# An antibody Fv against carboxymuconolactone decarboxylase

The target is carboxymuconolactone decarboxylase: MKSTLNTFQTEAPDVAKAFDNLVEALKSTTGLDAKTKQLIYISMKASTGDSTSVFFHVKMAKKLGATREEIKDTILITLTVCGLKGVSSCLQTALDAYDND

The starting design, with VH and VL each numbered sequentially: VH: QVQLPESGPRLVKPSETLSLTCSVSGESISNSKYSWTWIRQHPGKGLEWIGNIDHSGSTDYSPSLKTRLTISIDTSKNQFYLRLNSATAADTAVYYCARARLLILDKRSYTFWLDVWGQGTTVTVSS VL: DIVMTQSPLSLPVTPGEPASISCRSSQSLKYSPGIHLLDWYLQKPGQSPQLLIYLAELQASGVPDRFSGSGSGTYFTLKISRVEAEDVGVYYCMQTFEDPPTFGQGTKVEIK

Every structure and binding outcome here comes from computer prediction, not from measurement.

## The light-chain loops and CDR-H3

Do VL p.Leu58Arg and p.Phe97Tyr raise binding over the starting design, which is the initial running best?

Result: They don't; predicted binding falls sharply. VL Leu58, in CDR-L2, rests against the target's Phe56, Lys59 and Met60, while VL Phe97, in CDR-L3, only grazes target Met1 and Lys2. The variant has no reliable placement on the target. Arginine's charge may suit the greasy patch beside Lys59 poorly, but the substitutions aren't separated.

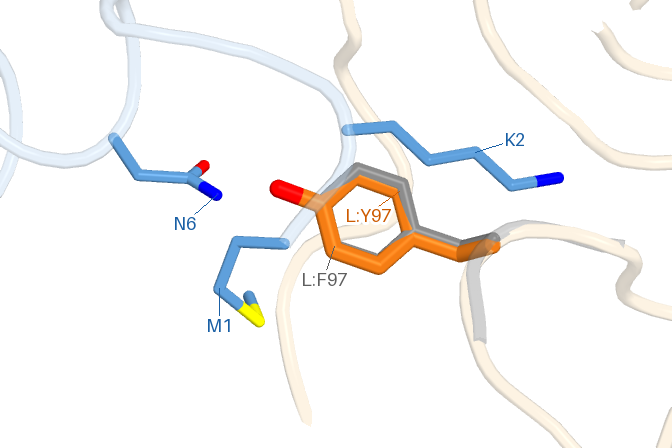
VL p.Phe97Tyr overlaid on the earlier pose near Met1, Lys2 and Asn6, with the old side chain gray, the new one orange and target residues blue. Throughout, dashed lines are the polar contacts of just the one model drawn; the text counts only contacts that most of the models share.

Following VH p.Leu103Val, VH p.Asp106Met and VL p.Ile35Leu, how does the binder compare with the running best?

Result: It is predicted to bind far worse. In CDR-H3, VH Leu103 touches the target's Phe55 and VH Asp106 has no steady partner. VL Ile35, in CDR-L1, covers target Thr52 and Phe56. No dependable pose survives, possibly because these hydrophobic contacts need the right length and branching.

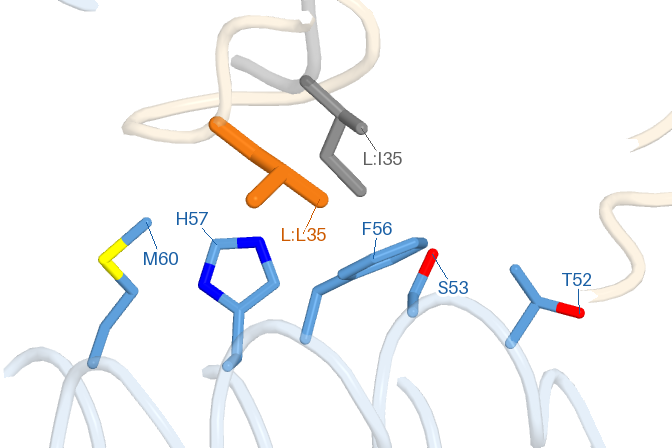
VL p.Ile35Leu beside target Thr52, Phe56 and Met60.

Do VL p.Ile35His, p.Leu58His and p.Ser61Asn affect binding?

Result: They seem to: modelled binding weakens greatly. VL Ile35 and Leu58 share the target's Phe56, and VL Ser61 meets target Asp101. The variant's placement is uncertain, but putting polar rings at both aliphatic positions plausibly spoils the packing around Phe56.

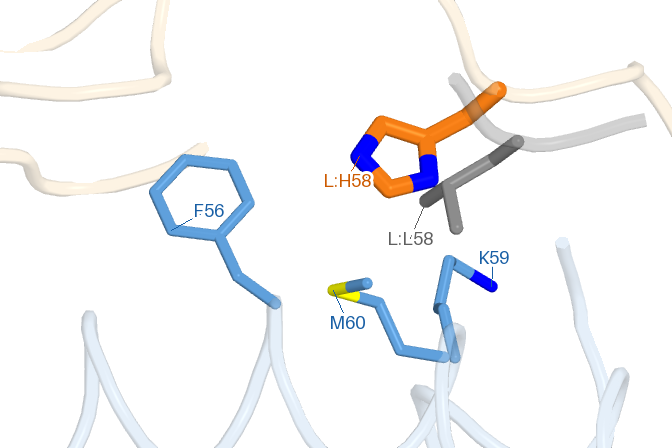
VL p.Leu58His with target Phe56, Lys59 and Met60.

What verdict do VH p.Trp113Leu, VL p.Gln59Arg and VL p.Phe97Gln earn?

Result: Unfavourable; predicted binding drops steeply. VH Trp113 lies against the target's Phe55, VL Gln59 hydrogen-bonds to target Lys63, and VL Phe97 contributes little contact. With no trustworthy pose, the cause is unresolved. Leucine offers less surface than tryptophan, and arginine could repel Lys63.

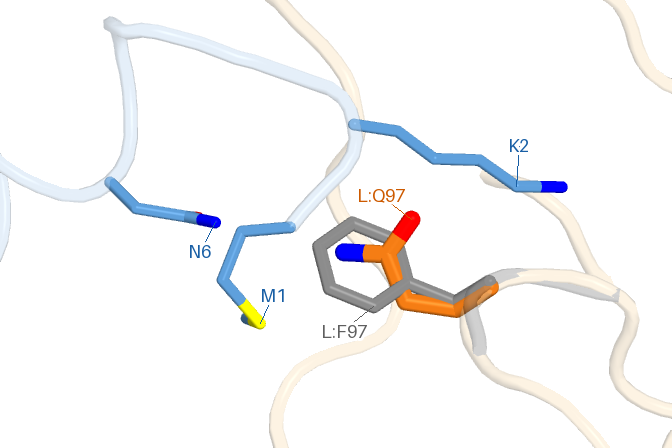
VL p.Phe97Gln overlaid on the earlier pose near target Met1, Lys2 and Asn6.

## Around the target's Phe56

Do VL p.Pro33Leu and p.Ile35Tyr raise binding?

Result: They don't; computed binding is much lower. VL Leu33 keeps proline's contact with the target's Phe19 but trades Leu5 for Val23, and VL Tyr35 still covers Thr52 and Phe56. Some contacts appear elsewhere, yet VH Leu105 and Tyr110 both let go of target Lys2. The bulkier pair may shift the binder.

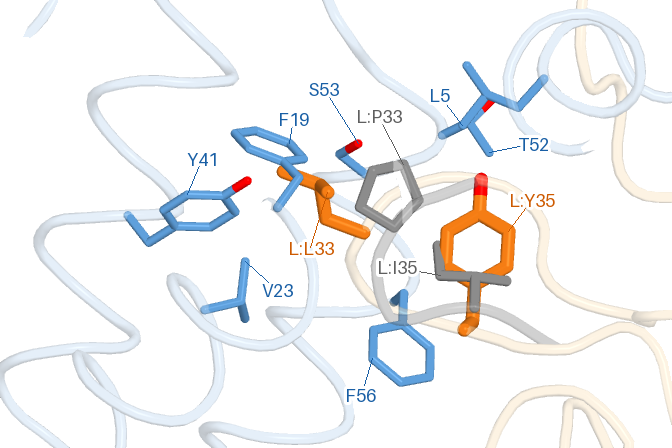
VL p.Ile35Tyr and p.Pro33Leu among target Leu5, Phe19, Val23, Thr52 and Phe56.

Following VL p.Ile35Ala, how does the binder compare with the running best?

Result: It is expected to bind far worse, and no convincing pose remains. Alanine removes most of the side chain that meets the target's Thr52 and Phe56. This substitution stands alone, so the loss belongs to this position. The leucine, histidine and tyrosine variants also fare badly, suggesting that isoleucine's particular shape matters.

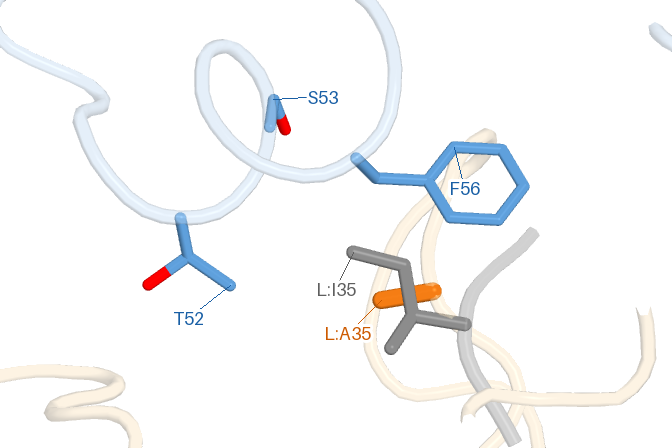
VL p.Ile35Ala near target Thr52, Ser53 and Phe56.

Does VL p.Glu57Gln affect binding?

Result: It doesn't appear to; the prediction is about the same. Glutamine leans on the target's Phe56 as glutamate does, although VL Lys30 loses touch with target Leu5. The negative charge seems dispensable in this setting. The starting design remains the running best.

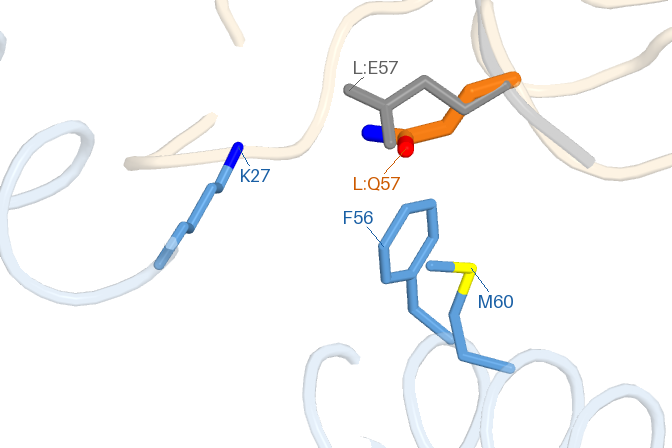
VL p.Glu57Gln with target Lys27, Phe56 and Met60.

What verdict does VL p.Gly34Phe earn?

Result: Favourable; predicted binding goes up. Glycine at this CDR-L1 position only brushes the target's Phe56. Phenylalanine reaches Val23, Lys27, Tyr41, Phe56 and His57, apparently filling vacant space among the target's helices with a ring suited to its aromatic neighbours. That seems to outweigh the contacts lost by VL Tyr31, Pro33 and Glu57. This variant becomes the running best.

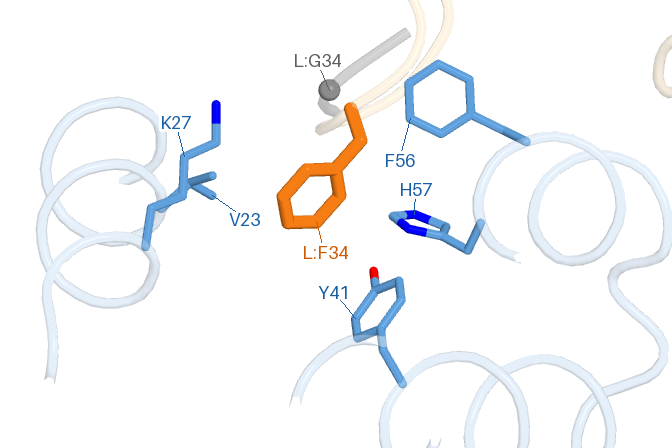
VL p.Gly34Phe among target Val23, Lys27, Tyr41, Phe56 and His57.

## CDR-H3, CDR-L1 and their neighbours

Does VH p.Ile104Val raise binding?

Result: It doesn't; modelled binding is flat. Both residues make the same backbone hydrogen bond to the target's Thr52, which probably explains why trimming the side chain matters little. The running best keeps isoleucine.

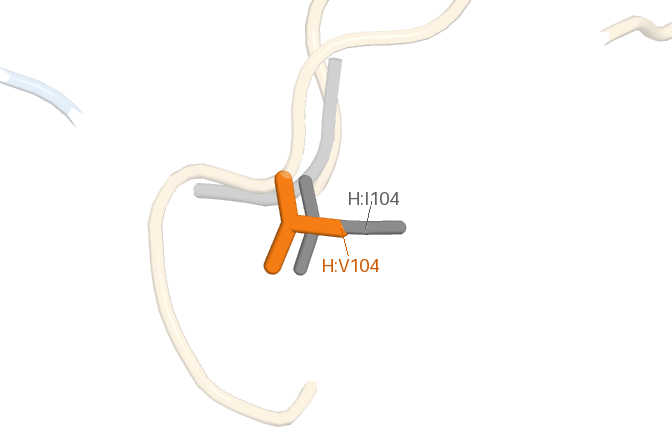
VH p.Ile104Val, with no target residue close enough to be drawn.

Following VL p.Ser28Arg, how does the binder compare with the running best?

Result: It is predicted to bind comparably. Serine skims the target's Gln9, whereas arginine lies against it and forms a salt bridge with Asp20. The added contacts bring no clear gain, perhaps because charge pairs at an exposed edge compete with water. The substitution is not kept.

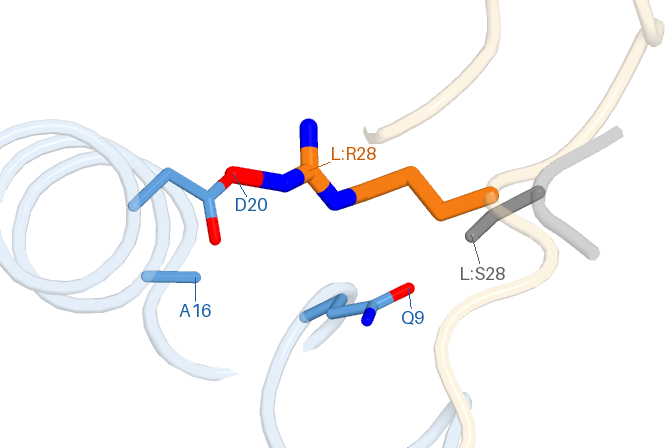
VL p.Ser28Arg near target Gln9, Ala16 and Asp20.

Do VH p.Leu105Trp and VL p.Tyr54Met affect binding?

Result: They seem to: predicted binding weakens. VH Trp105 sits on the target's Thr52 instead of leucine's partner, Lys2. In the framework, VL Met54 keeps tyrosine's faint contact with Lys59 but not with Phe55. Hydrogen bonds from VH Ile104 to Thr52 and VL Gln59 to Lys63 disappear, so the large indole may be displacing its neighbours, though either substitution could be responsible.

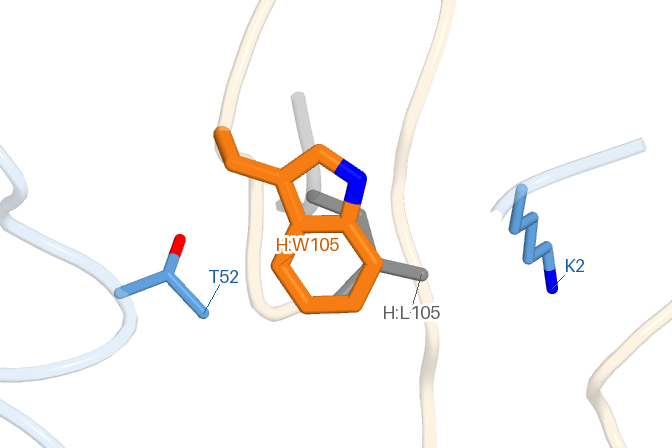
VH p.Leu105Trp with target Lys2 and Thr52.

What verdict do VH p.Leu105Gln, VL p.Ser28Phe and VL p.Phe34Glu earn?

Result: Unfavourable; computed binding goes far down. VH Gln105 loses the target's Lys2, while VL Phe28 settles against Gln9. VL Glu34 hydrogen-bonds to target Ser53 and His57 but gives up Val23, Lys27 and Tyr41. Polar bonds may be poor compensation for placing a charge in this largely hydrophobic pocket.

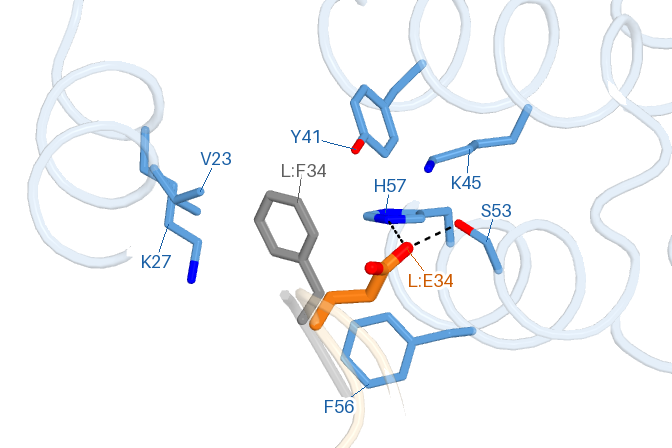
VL p.Phe34Glu among target Val23, Lys27, Tyr41, Ser53 and His57.

Do VH p.Leu105Arg, VL p.Tyr31Gly and VL p.Phe34Leu raise binding?

Result: They don't; predicted binding is far lower. VL Leu34 retains the pocket contacts except the target's Phe56. VH Arg105 moves from target Lys2 to Ser3, and VL Gly31 lacks the side chain that covered both. VH Tyr110 and VL Leu37 also release Lys2, so a loosened hold on the target's N-terminus is a likely contributor.

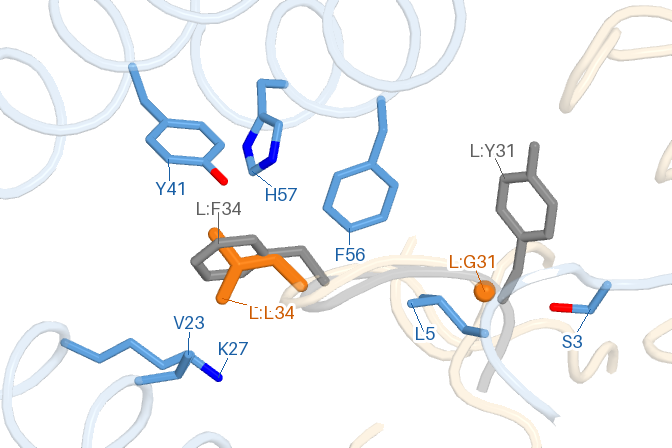
VL p.Phe34Leu and p.Tyr31Gly with target Ser3, Leu5, Val23, Tyr41, Phe56 and His57.

Following VH p.Asp106Glu and VL p.Leu58Arg, how does the binder compare with the running best?

Result: It is modelled to bind far worse, without a credible pose. VH Asp106 has no steady target contact, and glutamate preserves its charge. Suspicion therefore falls on replacing VL Leu58 at the target's Phe56, Lys59 and Met60. The arginine recurs from an earlier variant that also loses its pose, though it is never tested alone.

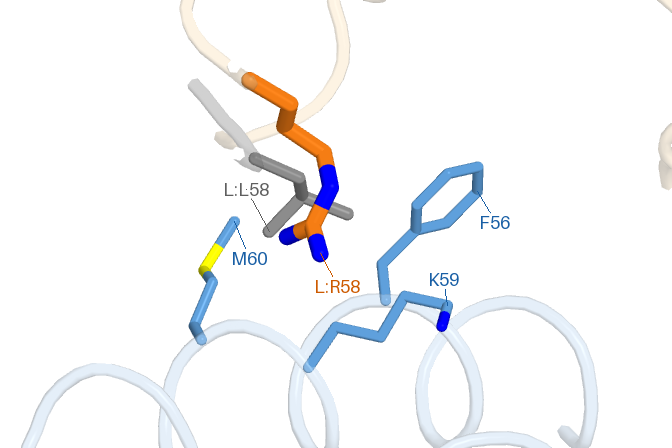
VL p.Leu58Arg beside target Phe56, Lys59 and Met60.

## The target's N-terminus and Asp50

Do VL p.Ser32Lys and p.Phe97Gln affect binding?

Result: They seem to: predicted binding improves. VL Ser32 scarcely reaches the target's Leu5, whereas lysine forms a salt bridge with Asp50. VL Gln97 preserves phenylalanine's contacts with target Met1 and Ser3, adding a backbone-to-backbone hydrogen bond with Lys2 and a bond to the Ser3 backbone. Either substitution could drive the gain, and both enter the running best. The earlier loss with this glutamine may therefore reflect the substitutions accompanying it.

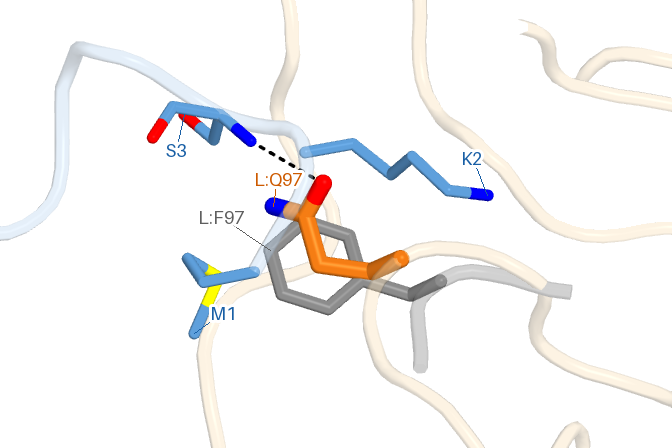
VL p.Phe97Gln with target Met1, Lys2 and Ser3.

What verdict do VH p.Ser35Ala, VL p.Ser28Asp and VL p.Tyr31Leu earn?

Result: Favourable; modelled binding goes up. VH position 35, in CDR-H1, has no steady target contact with either residue. VL Asp28 keeps the hydrogen bond serine now makes to the target's Gln9 and adds packing, though it lies near the like-charged Asp20. VL Leu31 holds Lys2 but drops Ser3, and VL Lys32 gains Thr52. These mixed changes don't clearly explain the improvement. All three substitutions join the running best.

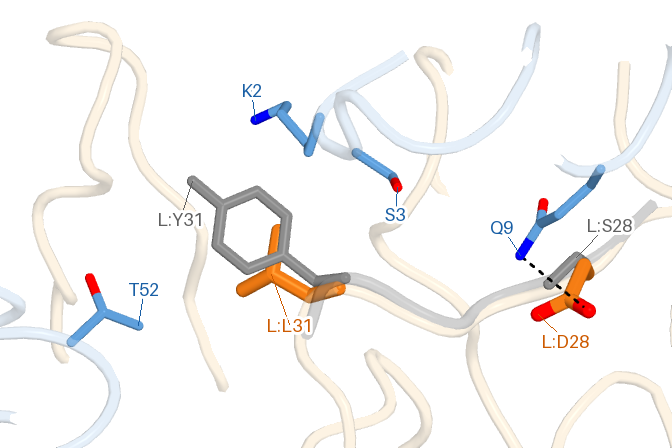
VL p.Tyr31Leu and p.Ser28Asp near target Lys2, Ser3, Gln9 and Thr52.

Do VH p.Leu103Ile, VH p.Trp113Leu and VL p.Leu31Asp raise binding?

Result: They don't; predicted binding falls a long way. VH Ile103 only skims the target's Phe55, and VH Leu113 loses it altogether. VL Asp31 leaves target Lys2 despite its opposite charge, suggesting that this position serves the lysine through nonpolar packing. The VH Tyr110 bond to Lys2 and the VL Asp65 salt bridge to Lys63 also vanish. The running best stands.

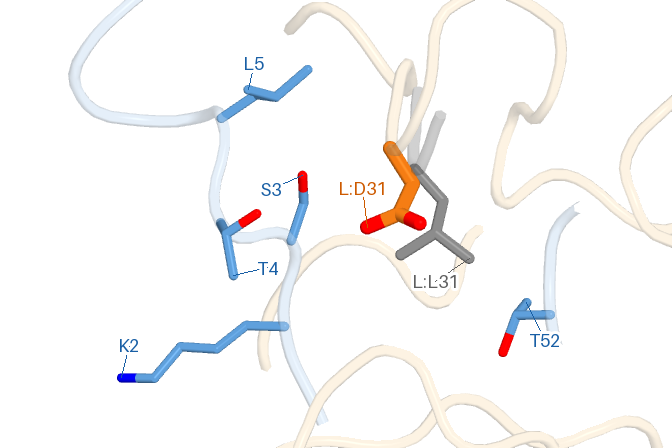
VL p.Leu31Asp near target Lys2, Thr4 and Leu5.

## What the target wants from a binder

The overall best carries VH p.Ser35Ala and VL p.Ser28Asp, p.Tyr31Leu, p.Ser32Lys, p.Gly34Phe and p.Phe97Gln. It has a confidently modelled interface and is predicted to bind far better than the starting design.

Its sequence is: VH: QVQLPESGPRLVKPSETLSLTCSVSGESISNSKYAWTWIRQHPGKGLEWIGNIDHSGSTDYSPSLKTRLTISIDTSKNQFYLRLNSATAADTAVYYCARARLLILDKRSYTFWLDVWGQGTTVTVSS VL: DIVMTQSPLSLPVTPGEPASISCRSSQDLKLKPFIHLLDWYLQKPGQSPQLLIYLAELQASGVPDRFSGSGSGTYFTLKISRVEAEDVGVYYCMQTQEDPPTFGQGTKVEIK

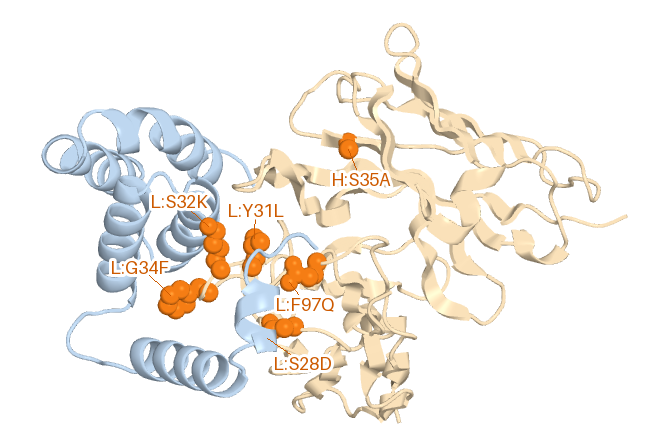
The whole final complex, with the target pale blue, the binder pale orange and side chains that differ from the start shown as orange spheres.

The predictions favor a closely fitted hydrophobic centre. The clearest evidence, from single substitutions, supports VL Phe34 in the pocket formed by the target's Val23, Lys27, Tyr41 and His57, and VL Ile35 against Thr52 and Phe56. Combined variants also support VL Leu58 on target Phe56 and Met60, and VH Leu103 and Trp113 on Phe55.

At the target's N-terminus, they favor leucines at VH 105 and VL 31 against Lys2, with hydrogen bonds from VH Tyr110 and VL Gln97. Around the edge, the best design pairs VL Lys32 with target Asp50, VL Lys30 with Asp20, and VL Gln59 and Asp65 with Lys63. VL positions 28 and 57 and VH 104 appear more forgiving.

The predictions argue against shrinking or reshaping VL Ile35, putting charge at VL 31, 34 or 58, thinning the cover over target Phe55, and loosening the hold on Lys2. An extra salt bridge does not by itself ensure better predicted binding.